Substitutions in a minibinder against a Roseibium carboxymuconolactone decarboxylase family protein

The target is a carboxymuconolactone decarboxylase family protein from an unclassified Roseibium, possibly a single domain of it.

Target sequence: MTRIPVPEDGELDERTRDFISKLPDLNMVRMLARTGIAPEIYQSVSAIFNDDWFPALDREIMLFRTAHANNSPYEIGFHRAVYTFPEGLVDAILSDRLEQLDPWHRRLCEMCDEMAQKTELSPASVKELVDHYGGYNQATRAIFVMSWFNWLSRFADSTGVPLETAEQLAGVQSPTD

Starting binder: MLRFRISLEERDRVLRKLARIKRKNPDVFDDIYDMLYDDEEEVREFLRDHGVDDDDIDIIIQIFLLII

Folding the sequences together gives this model.
């Protein structure tokens, strides 16, 4: 059930319309546009996600496990549609068969559960992030990524962002064409 | 734009290529971001000029458009 309608262009200011007109026409993109700061959100998240220091696999594991812990179907469906994954990985994460993961990825899933359920990581979990990623800055960025996926789950669920239809996904084109 | 799925290895590979370009062009990610939202062909021309082949350019563009 939609709680907040996906906005039409007439509800958005010119800066926001300009910005999103160049992105895929996705429901989450339009819902973020209601905040008035979508450009700033995209730029900040892109700076963290598109740097080469943080393994994409670690990020996606955090996303799937966090979305699972929050019972949030939007991010699960979207990321399954846009990326390919090693055979069986996503199913293991979503079915609690975490012993099938290597030890670090299992720990990341447990930390995602901890953050979603207890709203903070334990000191031991923070120390593991510092040790694994090699410093306080890197651990802080990992915590930002985990927190961001909680933000996305809660934003999508609270606003009621609808899943894209197959037609929407098939019809998405480059905004610069 | 969601025309193809990307493997995580492909994503990491192209980001490593961008990191090498970044050593000579520290603002490259911001520049790609700005050019992409003005004219995608500017991004393609910039990346070609730095030796990135067309397949990797397609992956880079899709990654920068899908950050959620």

All structures and effects described here are computed predictions, not measurements, and real binding may differ.

Round 1. L36Q+Y37E changes the second helix of the starting binder, our first parent. L36 has no steady contact, while Y37 lies against target F19 and hydrogen-bonds through its backbone to target K22. The predicted affinity trails the parent's. The variant cannot be placed reliably. Glutamate is probably a poor replacement for a ring against F19, though losing L36 could also disturb the binder's fold.

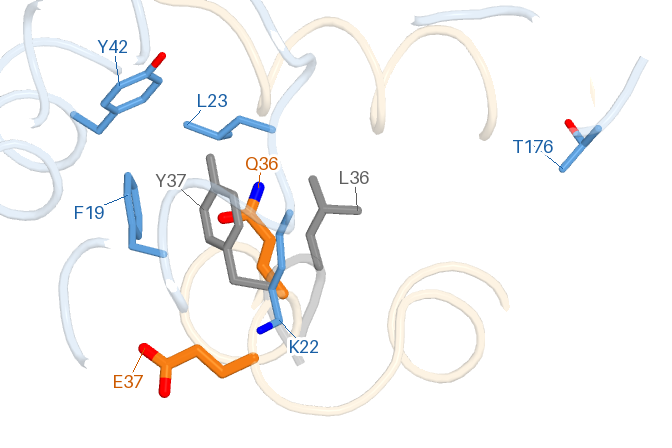
L36Q+Y37E near target F19, K22, L23 and Y42, with old side chains gray, new ones orange and target residues blue. Throughout, dashed lines are the polar contacts of just the one model drawn; the text counts only contacts that most of the models share.

Round 2. In A19P+I67K, the first-helix alanine touches target D52, and the isoleucine near the C-terminus rests on target Y42, V45 and S46. For this variant, the predicted affinity declines. Its position on the target is uncertain, and either change could be responsible: proline strains a helix, and lysine brings charge to a largely nonpolar patch.

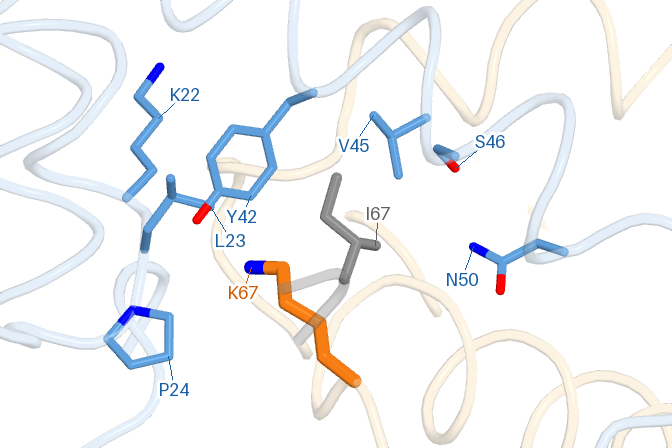
I67K laid onto the parent's pose, near target Y42, V45 and S46.

Round 3. I68F changes the binder's last residue, which contacts target M28 and F78 and makes a backbone hydrogen bond to target H79. Predicted binding is improved, and this becomes the parent. F68 keeps those contacts and also reaches target L26, V29 and L152, so the ring seems to fill a hydrophobic pocket that isoleucine only partly occupies. Elsewhere, binder R11 trades a hydrogen bond to target N50 for a salt bridge with target E60.

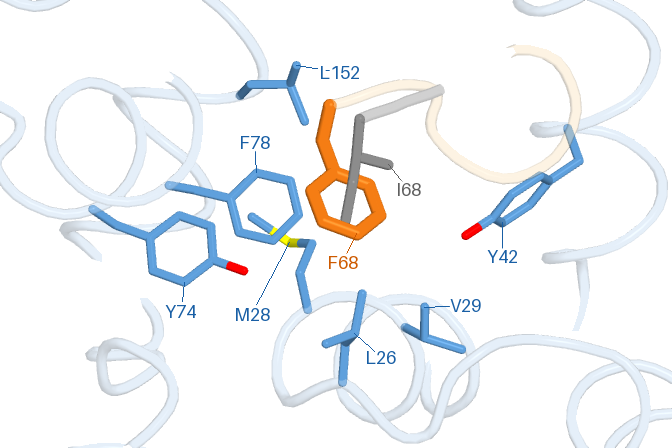
I68F among target L26, M28, V29, F78 and L152.

Round 4. M1F+F68L alters both ends of the binder: M1 grazes target V172, and F68 occupies the pocket around target M28 and F78. With this pair, the binder is expected to bind less tightly. No trustworthy pose emerges. Leucine, like isoleucine, may underfill the pocket, but M1F could contribute.

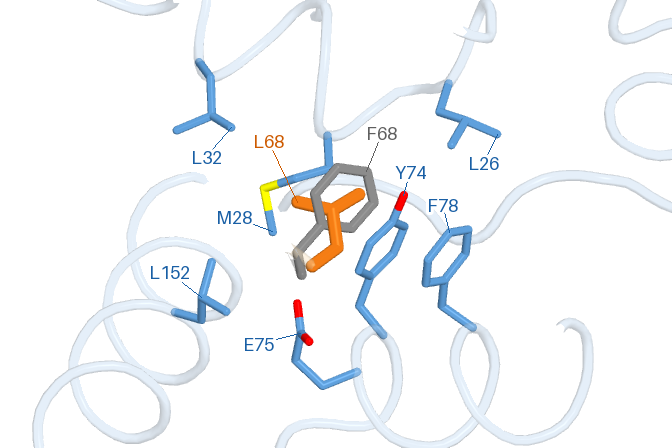
F68L near target L26, M28, F78 and L152.

Round 5. R5Y+I6W+Q62I mainly concerns the binder's N-terminal loop. R5 and I6 make backbone hydrogen bonds with target V82, I6 also with target T84, and they lie against target T84 and Y83, respectively. Q62, in the fourth helix, only brushes V82. The computed affinity falls below the parent's. The binding mode is unresolved; perhaps neighboring bulky rings crowd the backbone pairing.

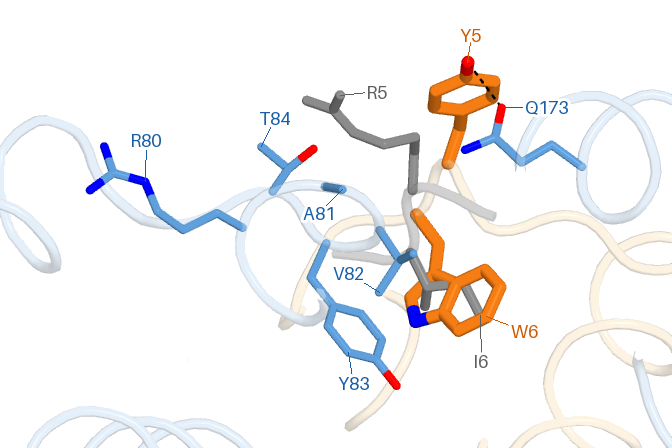
R5Y and I6W beside target V82, Y83 and T84.

Round 6. F4Y+L66I+F68Y changes three hydrophobic residues. F4 contacts target L169, V172 and Q173, L66 contacts target F78 and V82, and F68 sits in its pocket. The modelled affinity drops. Without a dependable pose, I can only suggest that the added hydroxyls are costly in nonpolar surroundings, or that isoleucine's branching fits poorly at 66.

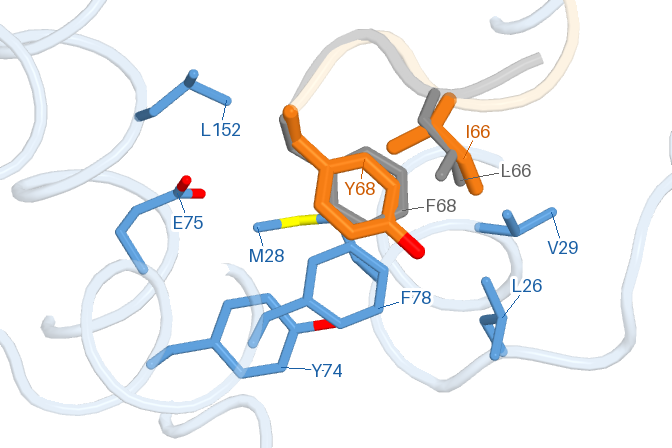
F68Y and L66I near target L26, M28, V29, F78 and L152.

Round 7. I6A shortens the side chain that lies on target Y83, where the binder's backbone pairs with target V82 and T84. Binding is predicted to be impaired, and the placement becomes uncertain. Alanine can make the same backbone bonds, so the isoleucine side chain itself appears to matter, probably by covering Y83 and favoring an extended chain.

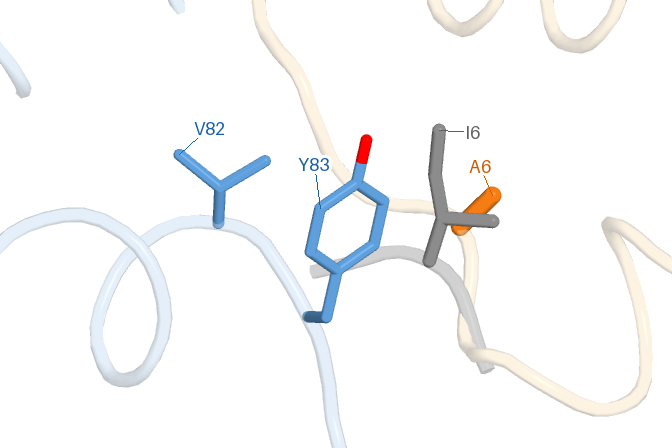
I6A laid onto the parent's pose, beside target V82 and Y83.

Round 8. F4S+L8R+I67V touches three separate patches. F4 meets target L169, V172 and Q173; L8, in the first helix, meets target A56, L57, E60 and F85; and I67 meets target I41, Y42, V45 and S46. The variant is expected to bind far less tightly. It has no reliable pose. Each substitution shrinks a hydrophobic side chain or makes it polar, and the costs plausibly add up.

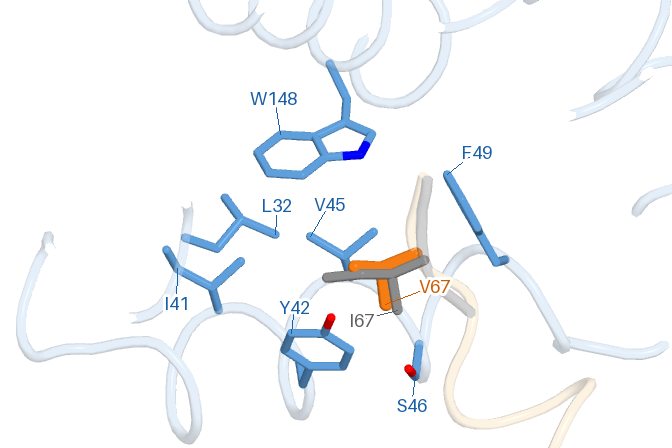
I67V near target I41, Y42, V45, S46 and W148.

Round 9. L2N replaces a leucine that touches target P24 and V172 and pairs with the V172 backbone. The affinity predicted for L2N trails the parent's. The model cannot settle on a placement. Asparagine is similar in size but polar, which suggests that nonpolar contact holds this end of the binder down.

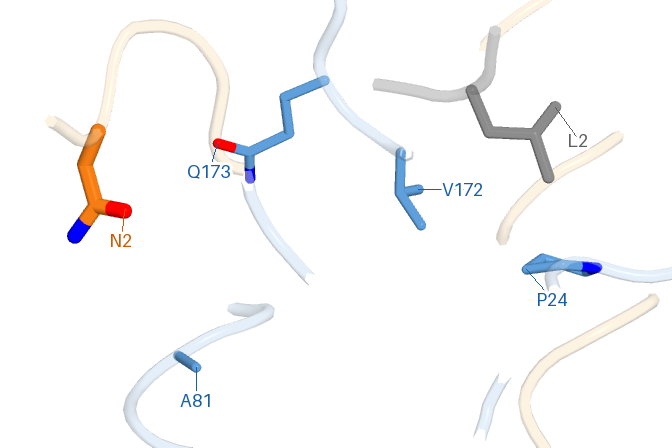
L2N laid onto the parent's pose, near target P24, V172 and Q173.

Round 10. M1F+Y33T+Y37K changes the lightly engaged M1 and two second-helix tyrosines. Y33 lies against target F19, Y42 and Q43 and hydrogen-bonds to the backbone of target P39. Y37 also meets F19 and hydrogen-bonds to target D18 and K22. The predicted affinity declines, with no convincing pose. As in round 1, a charged residue replaces the ring at 37, a plausible cause, but neither round tests that change alone.

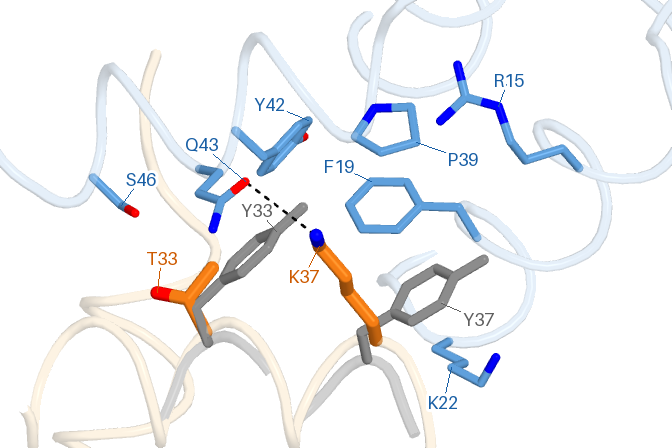
Y37K and Y33T near target F19, K22, P39, Y42 and Q43.

Round 11. F68Q puts an amide in place of the ring that contacts target L26, M28, V29, F78 and L152. In the model, binding is impaired, and the pose is doubtful. This isolated change supports the view that the pocket prefers a large nonpolar group.

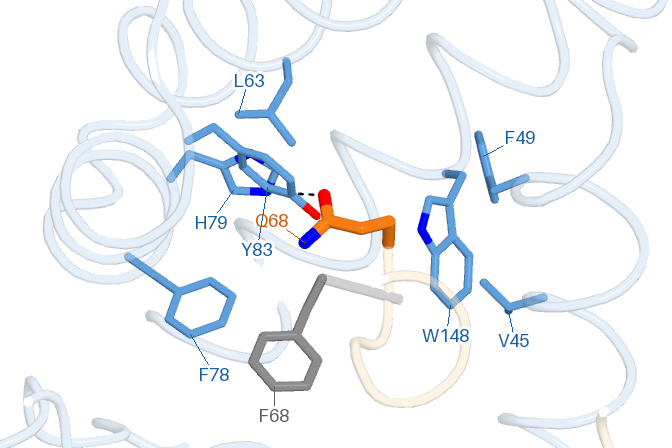
F68Q with target V45, F49, F78, H79, Y83 and W148.

Round 12. R11Q+L15K changes one face of the first helix. R11 touches target A56 and Y83 and forms a salt bridge with target E60, but sits close to the like-charged target R59. L15 rests on target N50. With this pair, the binder is expected to bind far more tightly, and it becomes the parent. Q11 hydrogen-bonds to R59, while K15 hydrogen-bonds to the backbone of target F49, D51 and F54. Relieving repulsion at 11 and offering an amine to backbone carbonyls could both help, even though the salt bridge goes and K15 is itself near R59. Their shares cannot be separated.

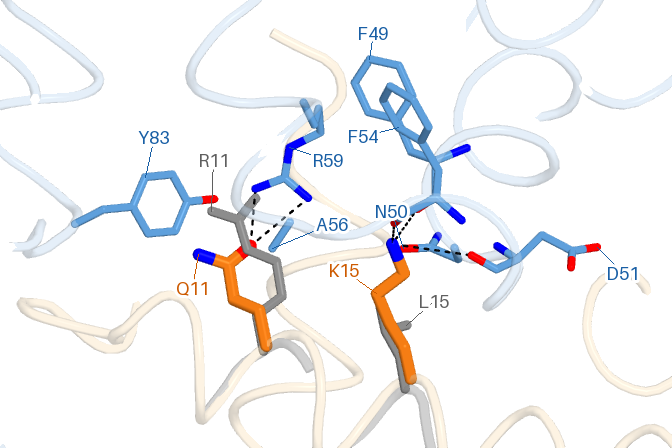
R11Q+L15K with target F49, N50, D51, F54 and R59.

Round 13. R5K+L8M+L65K makes changes at three sites. R5 pairs with the backbone of target V82 and touches target T84, L8 contacts target A56, L57, E60 and F85, and fourth-helix L65 lies on target L23 and P24. The predicted affinity exceeds the parent's, so all three are carried forward. M8 adds target Y83, K5 spreads across target A81 to T84 and reaches V172, Q173 and P175, and K65 keeps the leucine's partners. Binder L2 also gains target L26 and F78. Flexible side chains may fit these surfaces better, though no single substitution can be credited.

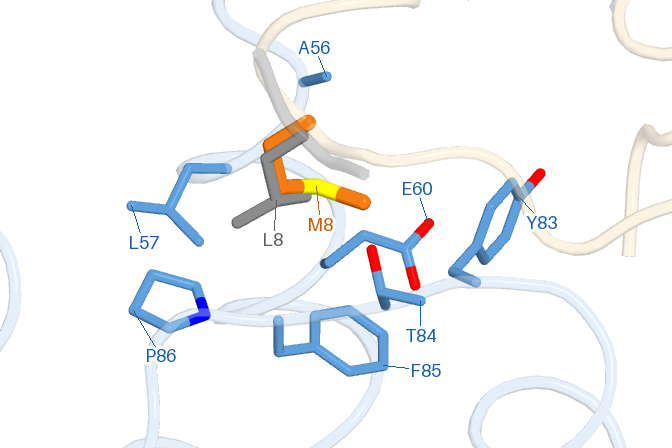
L8M among target A56, L57, E60, Y83 and F85.

Round 14. D38Q removes a charge from a second-helix residue in marginal contact with target K22. The predicted affinity holds about steady, and the parent is retained. Q38 makes the same glancing contact, so this charge seems to contribute little here.

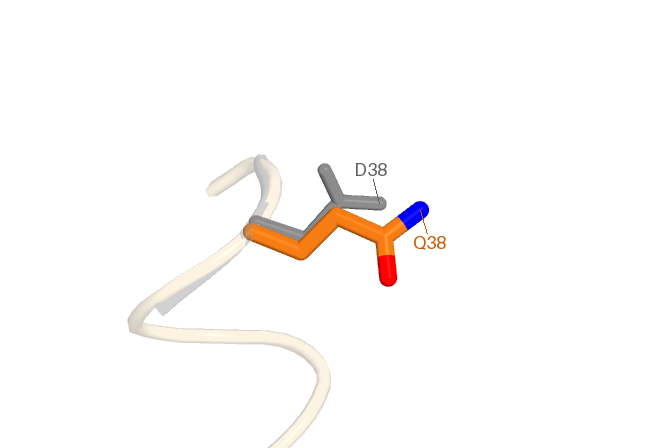
D38Q, with no target residue close enough to be drawn.

Round 15. In R3F+L18T+A19K, R3 pairs with the backbone of target Q173, L18 skims target N50, and A19 touches target D52. Predicted binding is greatly impaired. Yet K19 gains a salt bridge to D52, and F3 contacts target P24, L26, F78, V82, V172 and Q173. T18 has no steady partner, and binder L2 loses P24, L26 and F78. F3 apparently displaces L2 instead of adding to it, though the contacts do not fully explain so large a loss.

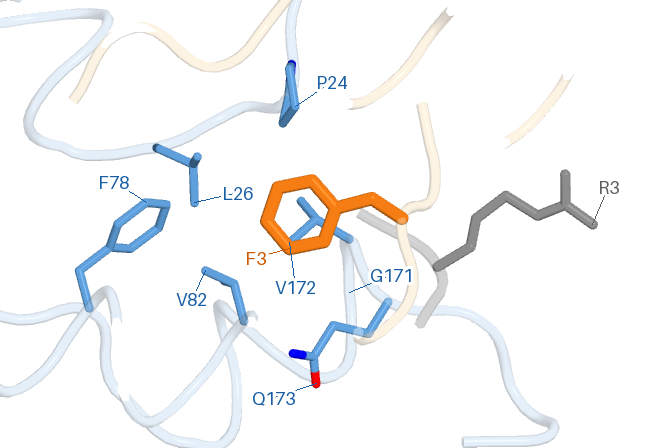
R3F among target P24, L26, F78, V82, V172 and Q173.

Round 16. M1K+Y33L+F64M changes M1, now just grazing target P24; Y33, which meets target F19, P39, Y42 and Q43; and fourth-helix F64, which rests on target N50. The variant is expected to bind more tightly and becomes the parent. K1 hydrogen-bonds to the backbone of target G171 and lies along V172 to S174, and binder L2 gains backbone bonds to V172 and S174. L33 and M64 make only slight contact, and binder K5 loses some packing. Better anchoring of the N-terminus may outweigh those losses, and the ring at 33 appears dispensable in this combination.

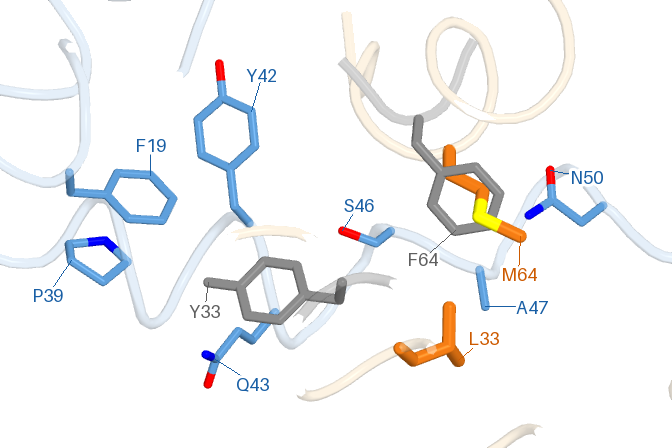
Y33L and F64M near target F19, Y42, Q43, S46, A47 and N50.

Round 17. In K15P+R23F+I63L, K15 hydrogen-bonds to the backbone of target F49 and F54, R23 forms a salt bridge with target D52, and I63 brushes target N50. The predicted affinity falls far below the parent's. P15 touches target N50 and D51 without hydrogen bonding, F23 has no steady contact, and L63 stays marginal. Binder Y37 also loses its hold on target Y42 and S46. Losing polar anchors while putting proline into a helix is the likely explanation.

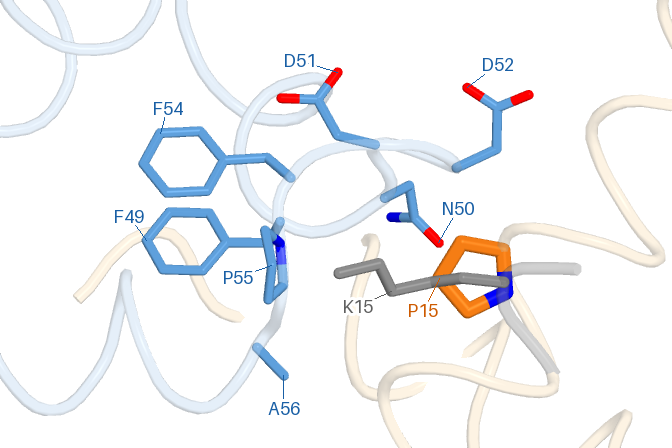
K15P beside target F49, N50, D51, D52 and F54.

The best design overall is that of round 16, carrying M1K+R5K+L8M+R11Q+L15K+Y33L+F64M+L65K+I68F. Its interface is modelled with confidence, and it is predicted to bind far better than the starting binder.

Final binder: KLRFKISMEEQDRVKRKLARIKRKNPDVFDDILDMLYDDEEEVREFLRDHGVDDDDIDIIIQIMKLIF

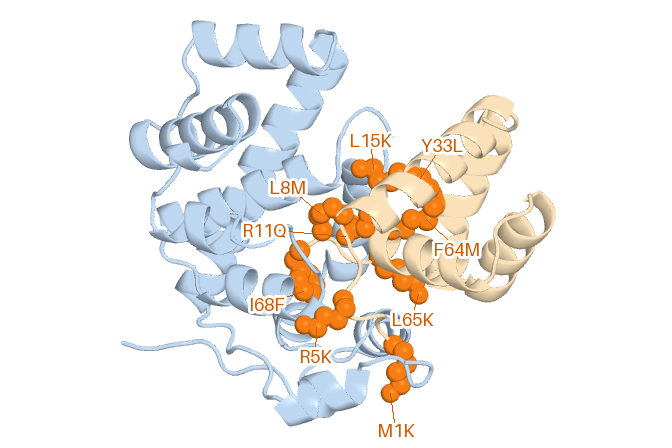
The final complex, with the target pale blue, the binder pale orange and side chains that differ from the start as orange spheres.

The predictions favor hydrophobic anchors at both ends of the binder. At the C-terminus, phenylalanine at 68 fills the pocket of target L26, M28, V29, F78 and L152, supported by L66 on target F78 and I67 on target Y42, V45 and W148. At the N-terminus, they favor an extended loop that pairs with the target backbone at V82, T84, V172 and S174, with nonpolar side chains at 2, 4 and 6. Single substitutions support binder positions 2, 6 and 68; the other preferences rest on combined changes and modelled contacts.

Along the first helix, the model favors a flexible nonpolar residue at 8 against target L57, Y83 and F85, a neutral hydrogen-bonding residue at 11 beside target R59, and lysine at 15 for the backbone of target F49 and F54. Binder R23 pairs with target D52, and Y37 covers target F19, whereas positions 33 and 38 look more tolerant. The predictions argue against shrinking the hydrophobic anchors or making them polar, placing proline in the first helix, and adding a ring at 3 that competes with binder L2.